# Nanobody replacements against a helical bacterial target

The target is the SOS cell division inhibitor from Marinobacter, possibly one domain of it. In bacteria, the SOS response answers DNA damage. The binder is a nanobody of 114 residues. All structures and outcomes here are computed; no change in binding has been measured.

Target sequence: MANPENLLSDLDQLQDELALALDNQDWERLGQLNARVRPTVEPLMAELEQGRLDATLVRERLEALNRFVAEADAAAVKARDEAKASLKGVSQNRNAAKTYQNVSSNRQR

Starting binder sequence: QVQLVESGGGLVQVGGSLRLSCVVSGSIFAIADPGWYRQAPGKRREMVADIKYDGSTEYAGSVKGRFTISRDNAKKTSYLQMNNVKPEDTGVYYCRLHLFLDYWGQGTQVTVSS

Co-folded model of the target and the binder:
């Protein structure tokens, strides 16, 4: 039987990995991590249903995941818009590839 | 904020084909895992097909070889191509999107008639 504190810690670690991947604009890593969320959350929901886990602790973490979805979406929009603006300038700006690289490196600050 | 809109449901004859579509409003569709589920009256909602961000697919045994799930990241759309449909395929088909959390469409009715 899984220890509820270990389950919460596993989810917290996963959220840290998600945040790091987003900071690095590692979209491939985010896709990989996405696949791990359901297997990590499902045991927590089982423990909650059986009354072995405080609902507030689970709710806080699910709300954090929901906020992360919005944060990741906003970051994707911004990255797409910045890349699109750089590409639209290709015929007028021979530095389109360099501009794109600069935008990517600036997001790592 | 993530919204899913299904379309393409309706009446189809046994042995026929139908294509369902699910358009997603989120900008990070490319990293998400869309899927299709269905529910017949009085039954549990069951998985029909899933497609991951990397293109790998999974199918329920009852539809394997007849249905094909696909995705178009540019259009933020997942598709379920239903071929050689059978009466047991009748039900409400739900688009599901796994993007850290699970998001669901309203469902679209598919009715297979003889």
């Amino acid at each position: 039987m899984a220890n509820p504190e270990n389950l919460l810690s596993d989810l917290d670690q996963l959220q840290d990995e998600l945040a790091l991947a987003l900071d690095n604009q590692d979209w491939e890593r985010l896709g990989q991590l996405n696949a791990r969320v359901r297997p990590t959350v499902e045991p927590l929901m089982a423990e909650l249903e059986q009354g072995r886990l405080d609902a507030t602790l689970v709710r806080e973490r699910l709300e954090a995941l929901n906020r992360f979805v919005a944060e990741a979406d906003a970051a994707a929009v911004k990255a797409r818009d910045e890349a699109k603006a750089s590409l639209k300038g290709v015929s007028q700006n021979r530095n389109a590839a360099k501009t794109y690289q600069n935008v990517s490196s600036n997001r790592q600050r | 904020q993530v919204q899913l809109v299904e379309s393409g449901g309706g009446l189809v004859q046994v042995g026929g084909s139908l294509r369902l579509s699910c358009v997603v409003s989120g900008s990070i569709f490319a990293i998400a895992d869309p899927g299709w589920y269905r529910q017949a009256p009085g039954k549990r909602r069951e998985m029909v097909a899933d497609i991951k961000y990397d293109g790998s697919t999974e199918y329920a045994g009852s539809v394997k070889g007849r249905f094909t799930i696909s995705r178009d990241n540019a259009k933020k759309t997942s598709y379920l191509q239903m071929n050689n449909v059978k009466p047991e395929d009748t039900g409400v088909y739900y688009c599901r999107l796994h993007l850290f959390l699970d998001y669901w469409g309203q469902g679209t009715q598919v009715t297979v008639s003889s």

Numbering is sequential along each chain, not an antibody scheme.

The site lies on target helices. It has a greasy part (Leu18, Leu30, Leu65, Phe68, Val69), a polar Asn34, acidic Glu28 and Asp73, and basic Arg38 and Arg80. In the starting model, binder CDR1 sits near Asp73, CDR2 near Glu28, and CDR3 along Asn34, Arg38 and the greasy part. Each trial alters the best design so far, beginning with this one.

## Trial 1: L99W and D102E

Q: What is the net effect on predicted binding when the best design so far is altered to give the L99W, D102E variant?

A: A large net loss is predicted, so the starting design stays. In CDR3, Leu99 packs on target Val69 and Asp102 forms a salt bridge with target Arg38. The variant settles into no reliable pose. Glu102 keeps the negative charge but is longer, and Trp99 is much bulkier than leucine; either may fit poorly, and the pair cannot be separated.

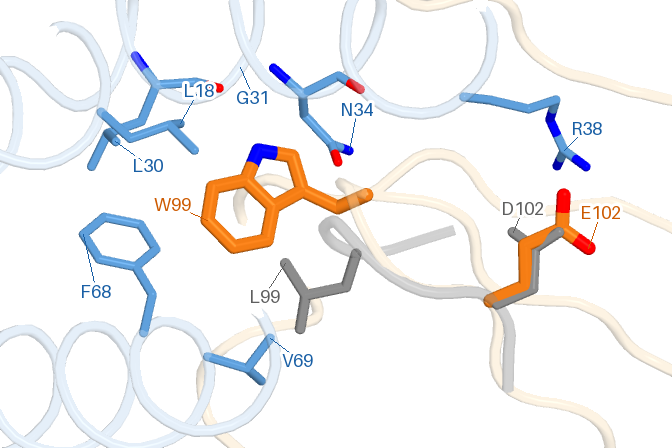
Close-up of L99W and D102E laid onto the earlier design's pose, with old side chains gray, new ones orange, and target residues including Asn34, Arg38 and Val69 blue. In every panel, a dashed line is a polar contact in that particular model; the text counts only contacts that most of the models share.

## Trial 2: I28D and F100L

Q: Indicate whether I28D with F100L raises, lowers, or preserves predicted binding to the target.

A: It lowers it by a wide margin, and the starting design is kept. Ile28 in CDR1 packs on target Ala72, Asp73 and Ala76, while CDR3's Phe100 packs on Leu18, Asn34, Phe68 and Val69. No trustworthy placement emerges for the variant. Asp28 would probably put a negative charge beside the target's own Asp73, though F100L may also contribute.

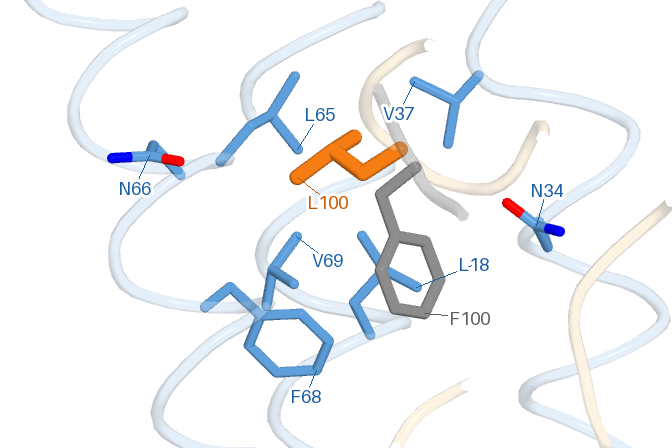
Close-up of F100L laid onto the earlier design's pose, with target residues including Leu18, Asn34, Phe68 and Val69.

## Trial 3: L99M and D102V

Q: How would L99M with D102V change the binder's predicted engagement with the target?

A: It weakens engagement greatly, so nothing is carried forward. Leu99 packs on Val69, and Asp102 pairs with Arg38. The model finds no dependable pose for the variant. Val102 has no charge to offer Arg38, a likely reason for the loss, but the effect of Met99 is not isolated.

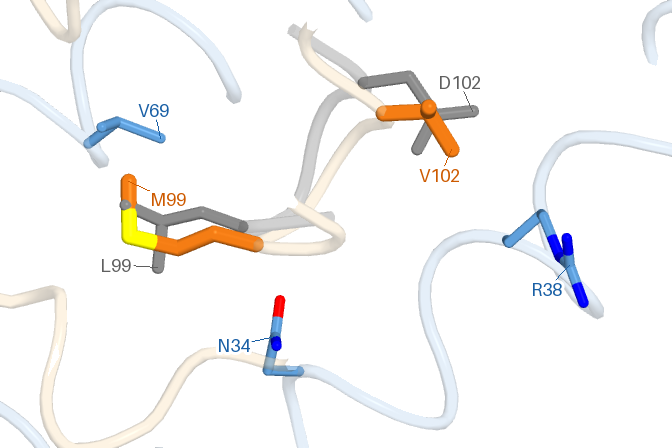
Close-up of L99M and D102V, with target residues Asn34, Arg38 and Val69.

## Trial 4: L99Q and L101T

Q: If L99Q and L101T are introduced, does predicted binding go down?

A: Yes, it drops sharply, and the starting design remains the best so far. Leu99 packs on Val69 and its CDR3 neighbor Leu101 on Leu65 and Asn66. With both replaced, the pose is unresolved. Glutamine and threonine are more polar than leucine, which probably suits the greasy surface less well.

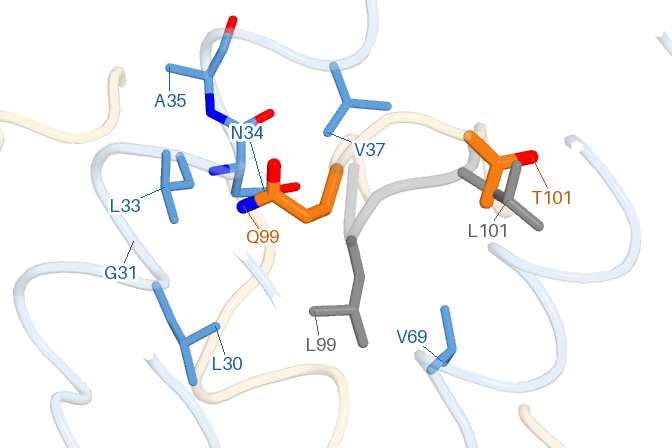
Close-up of L101T and L99Q laid onto the earlier design's pose, with target residues including Leu30, Asn34, Val37 and Val69.

## Trial 5: I28L and Y53R

Q: Does I28L with Y53R strengthen the predicted binding of the binder to the target?

A: Yes, it strengthens it by a large margin, and both replacements are carried forward. Leu28 still packs on Ala72 and Asp73 but gives up Ala76 and the backbone hydrogen bond to Asp73. In CDR2, Tyr53 hydrogen-bonds to Glu28 and packs on Glu28, Gly31 and Gln32. Arg53 instead forms a salt bridge with Glu28, and its side chain hydrogen-bonds to the backbone of Gly31. Some contacts of Ile31 and His98 are lost. Arginine's positive charge plausibly suits Glu28, but no trial separates the pair.

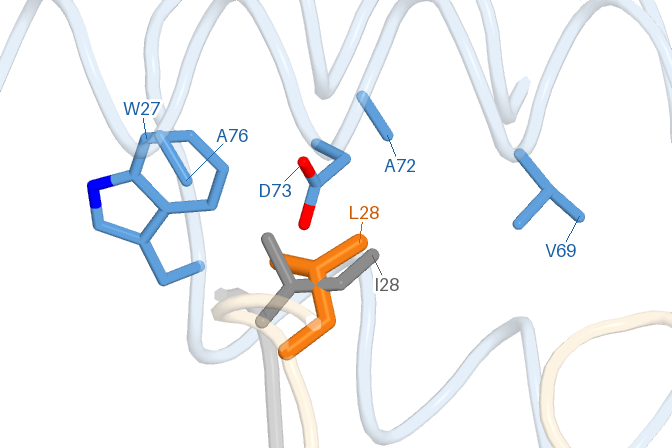
Close-up of I28L, with target residues Trp27, Val69, Ala72, Asp73 and Ala76.

## Trial 6: S27N and D33G

Q: Does the S27N, D33G variant enhance predicted binding of the binder to the target?

A: No, it reduces binding heavily, and the trial 5 design stays. Ser27 in CDR1 hydrogen-bonds to Asp73 through both its backbone and its side chain; Asp33 only grazes Asn34. The variant has no reliable pose. Asn27 is also polar but larger, so it may crowd this close contact, although D33G is not ruled out.

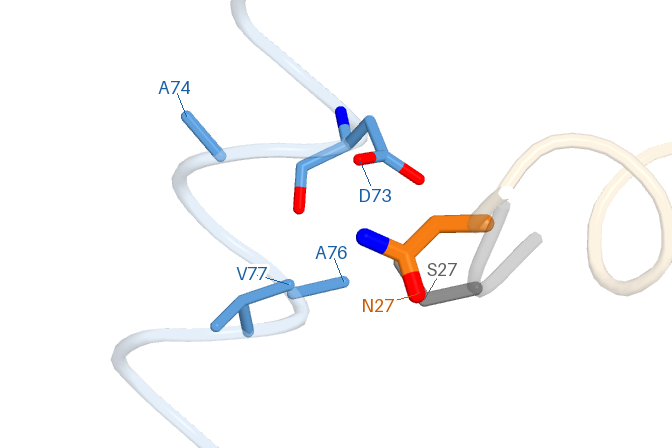
Close-up of S27N laid onto the earlier design's pose, with target residues Asp73, Ala74, Ala76 and Val77.

## Trial 7: L28Q and L101V

Q: What is the net effect on predicted binding when the best design so far is altered to give the L28Q, L101V variant?

A: A large net loss, so neither replacement is kept. Leu28 packs on Ala72 and Asp73, and Leu101 on Leu65 and Asn66. The model cannot place the variant with confidence. Gln28 brings a polar group to a spot held by a greasy one, and Val101 is shorter than leucine; the trial does not say which matters more.

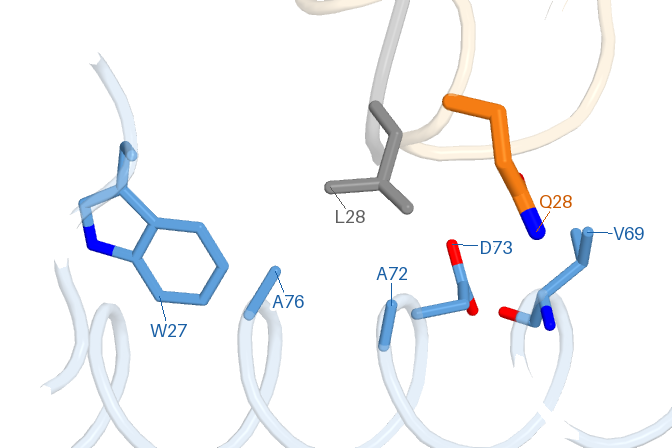
Close-up of L28Q laid onto the earlier design's pose, with target residues Trp27, Val69, Ala72, Asp73 and Ala76.

## Trial 8: S27R and F100Y

Q: Indicate whether S27R with F100Y raises, lowers, or preserves predicted binding to the target.

A: It lowers it greatly; the trial 5 design stands. Here the binder shifts to a different pose. Arg27 leaves Asp73 for Glu49 and Gly51, while Tyr100 leaves Leu18, Leu30, Asn34, Phe68 and Val69 to pack on Val37, Val41, Leu62 and Leu65. Arg27 is far larger than serine, which may help dislodge the original arrangement, but F100Y could do so too.

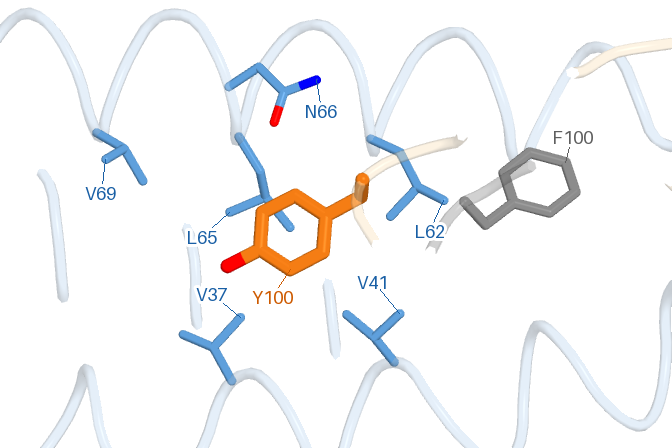
Close-up of F100Y with the old binder laid onto the new pose, with target residues including Val37, Val41, Leu62 and Leu65.

## Trial 9: F100N and D102H

Q: How would F100N with D102H change the binder's predicted engagement with the target?

A: It weakens engagement severely, and the best design so far is unchanged. Phe100 packs among Leu18, Leu30, Asn34, Phe68 and Val69; Asp102 holds its salt bridge with Arg38. No stable answer for the pose appears. Asn100 is smaller and polar, and His102 lacks aspartate's negative charge, so both greasy packing and charge pairing are probably compromised.

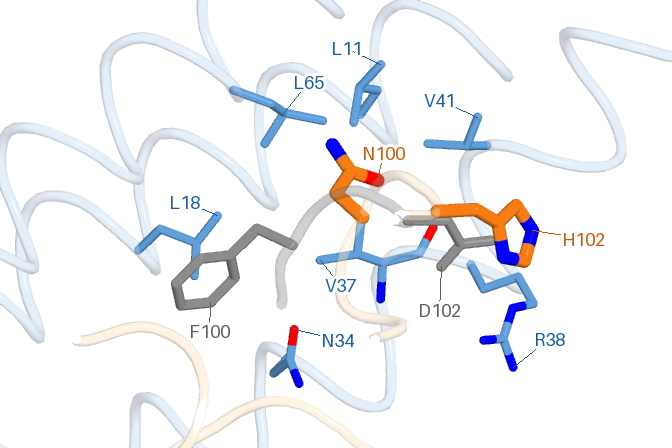
Close-up of F100N and D102H laid onto the earlier design's pose, with target residues including Leu18, Asn34, Arg38 and Leu65.

## Trial 10: I31S and F100D

Q: If I31S and F100D are introduced, does predicted binding go down?

A: Yes, it falls a long way, and the trial 5 design is retained. Ile31 in CDR1 packs on Leu30 and makes a backbone hydrogen bond to Asn34. Phe100 fills the greasy area nearby. The variant's pose is not dependable. Asp100 would likely be costly there because it carries a charge into nonpolar surroundings; the share due to Ser31 is unknown.

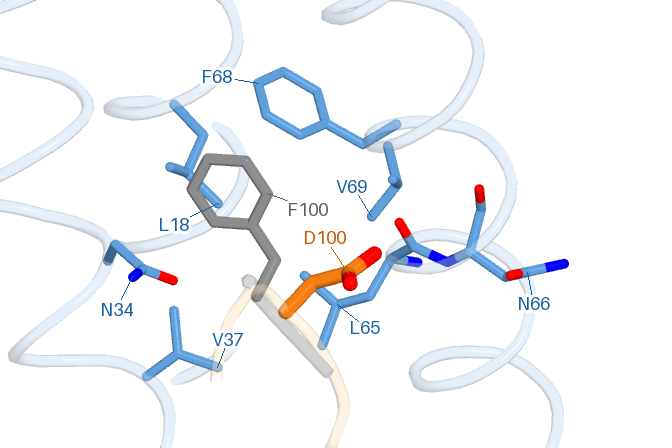
Close-up of F100D laid onto the earlier design's pose, with target residues including Leu18, Asn34, Phe68 and Val69.

## Trial 11: L28I and H98F

Q: Does L28I with H98F strengthen the predicted binding of the binder to the target?

A: No, binding gets plainly weaker, so the trial 5 design stays. Ile28 keeps Ala72 but loses its packing on Asp73. In CDR3, Phe98 gives up the side-chain hydrogen bond to the backbone of Asn34, keeps the backbone one, and adds Val37 to its packing on Asn34 and Arg38. Ser27 also gains Ala76. These mixed contacts do not settle which replacement is responsible.

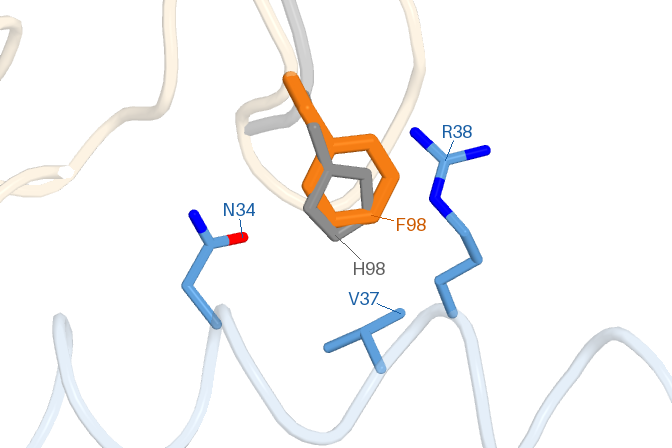
Close-up of H98F, with target residues Asn34, Val37 and Arg38.

## Trial 12: H98L and F100Y

Q: Does the H98L, F100Y variant enhance predicted binding of the binder to the target?

A: No, it reduces binding strongly, and nothing is carried forward. His98 hydrogen-bonds to Asn34 and packs on Asn34 and Arg38, while Phe100 sits in the greasy area. The variant yields no convincing pose. Tyr100 keeps an aromatic ring but adds a polar hydroxyl, which may be unwelcome there; Leu98 may also matter.

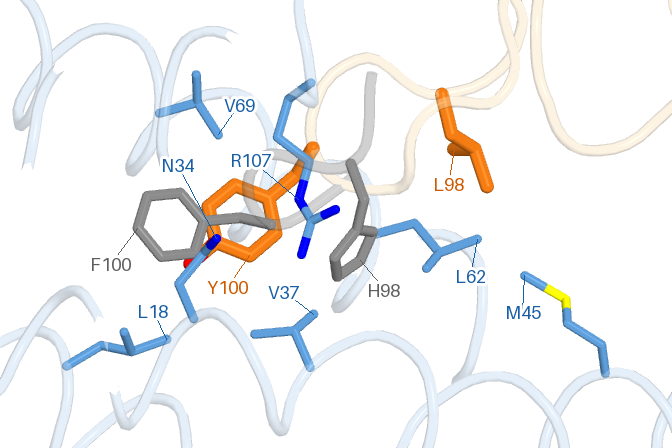
Close-up of F100Y and H98L, with target residues including Leu18, Asn34, Val37 and Val69.

## Trial 13: G26Y and S27F

Q: What is the net effect on predicted binding when the best design so far is altered to give the G26Y, S27F variant?

A: A large net loss, leaving the trial 5 design in place. Gly26 only skims Asp73, while Ser27 hydrogen-bonds to it. The model offers no firm pose. Two small CDR1 residues become two bulky aromatic ones, so crowding is a likely cause, and Phe27 cannot supply serine's side-chain hydrogen bonds.

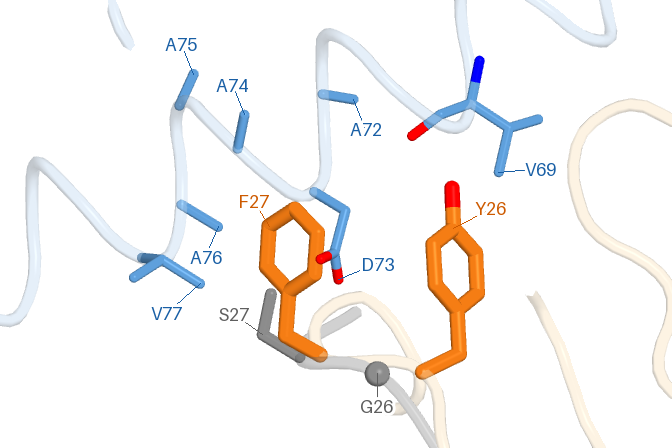
Close-up of S27F and G26Y laid onto the earlier design's pose, with target residues including Ala72, Asp73, Ala76 and Val77.

## Trial 14: H98F and Y103L

Q: Indicate whether H98F with Y103L raises, lowers, or preserves predicted binding to the target.

A: It raises it plainly, and both replacements are carried forward. Phe98 exchanges histidine's side-chain hydrogen bond for added packing on Val37, a nonpolar match, and keeps its backbone bond to Asn34. Residue 103 has only marginal contact before and after. Val2 now packs on Asp73, and Ser27 on Ala76 and Val77. H98F also occurs in trial 11, which loses, so its partner matters and it cannot take sole credit.

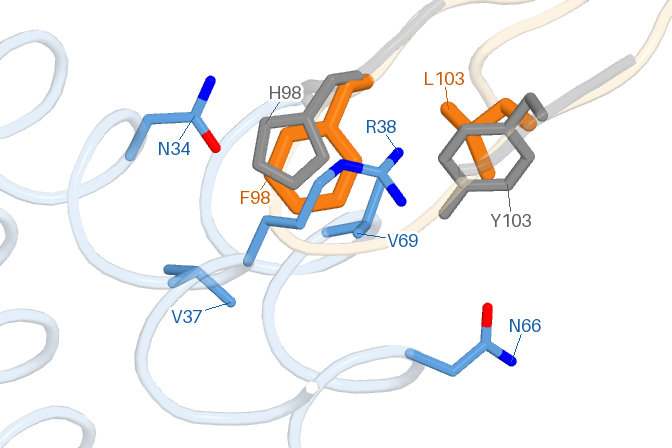
Close-up of H98F and Y103L, with target residues Asn34, Val37, Arg38, Asn66 and Val69.

## Trial 15: R53K and F98D

Q: How would R53K with F98D change the binder's predicted engagement with the target?

A: It weakens engagement greatly, so the trial 14 design stays. Lys53 still packs on Gly31 and adds a side-chain hydrogen bond to its backbone. Asp98 keeps the backbone bond to Asn34 and gains a salt bridge with Arg38, but loses the packing on Asn34 and Val37. Losing that nonpolar packing may outweigh the new charge pair, though the contacts do not fully explain so large a drop.

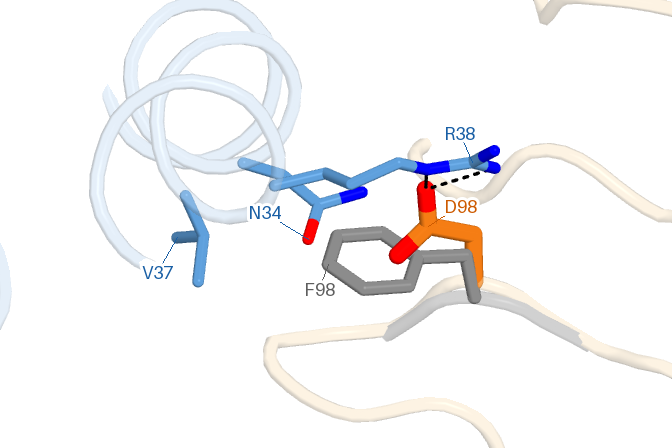
Close-up of F98D, with target residues Asn34, Val37 and Arg38.

## Trial 16: F100L and L103P

Q: If F100L and L103P are introduced, does predicted binding go down?

A: Yes, it drops far, and the trial 14 design is kept. The binder takes up a different pose, in which Leu100 packs on Val69 alone and Pro103 has no lasting contact. Leucine is greasy but smaller than phenylalanine and has no ring, so it probably fills the site less well. Proline's rigidity could also contribute.

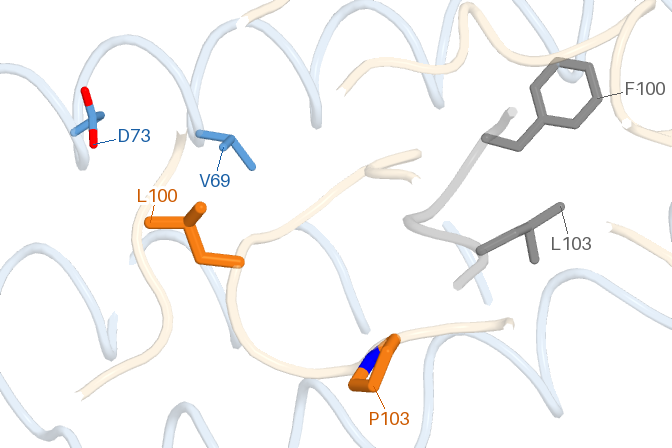
Close-up of F100L and L103P with the old binder laid onto the new pose, with target residues Val69 and Asp73.

## Trial 17: S27I and F100Y

Q: Does S27I with F100Y strengthen the predicted binding of the binder to the target?

A: No, binding gets much weaker, and the trial 14 design remains. Ser27 makes a backbone hydrogen bond to Asp73, packs on Ala76 and Val77, and hydrogen-bonds to Arg80. The variant has no secure pose. Ile27 cannot make serine's side-chain hydrogen bond to Arg80, a probable cost, while Tyr100 again brings a hydroxyl into the greasy area.

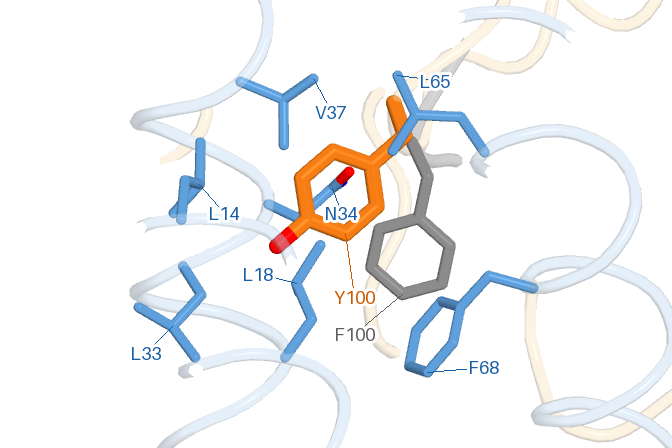
Close-up of F100Y laid onto the earlier design's pose, with target residues including Leu18, Asn34, Leu65 and Phe68.

## The overall best design

The overall best is the trial 14 design, carrying I28L, Y53R, H98F and Y103L. It is predicted to bind far better than the start.

Final binder sequence: QVQLVESGGGLVQVGGSLRLSCVVSGSLFAIADPGWYRQAPGKRREMVADIKRDGSTEYAGSVKGRFTISRDNAKKTSYLQMNNVKPEDTGVYYCRLFLFLDLWGQGTQVTVSS

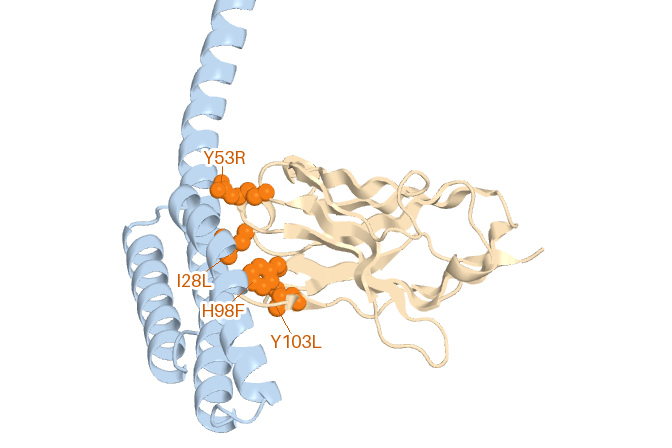
The whole final complex, with the target pale blue, the binder pale orange, and the side chains that differ from the start shown as orange spheres.

## What this target wants from a binder

The predictions favor a large, nonpolar aromatic at position 100, set among Leu18, Leu30, Phe68 and Val69. Leucine, tyrosine, asparagine and aspartate all appear there only in losing variants, always with a partner replacement.

At 98, they favor phenylalanine beside Asn34, Val37 and Arg38, though its success depends on what accompanies it; leucine and aspartate appear only in losses. At 102, they favor aspartate facing Arg38. Leucines at 99 and 101 are best left alone, since every paired change there loses.

In CDR1, they favor a small serine at 27, near Asp73 and Arg80, and a greasy leucine at 28; bulk at 27 and polar or acidic groups at 28 are best avoided. At 53, arginine near Glu28 and Gly31 belongs to the best design, although its salt bridge with Glu28 is not among the final model's confident contacts.

Because every trial pairs two replacements, these remain leanings rather than isolated effects.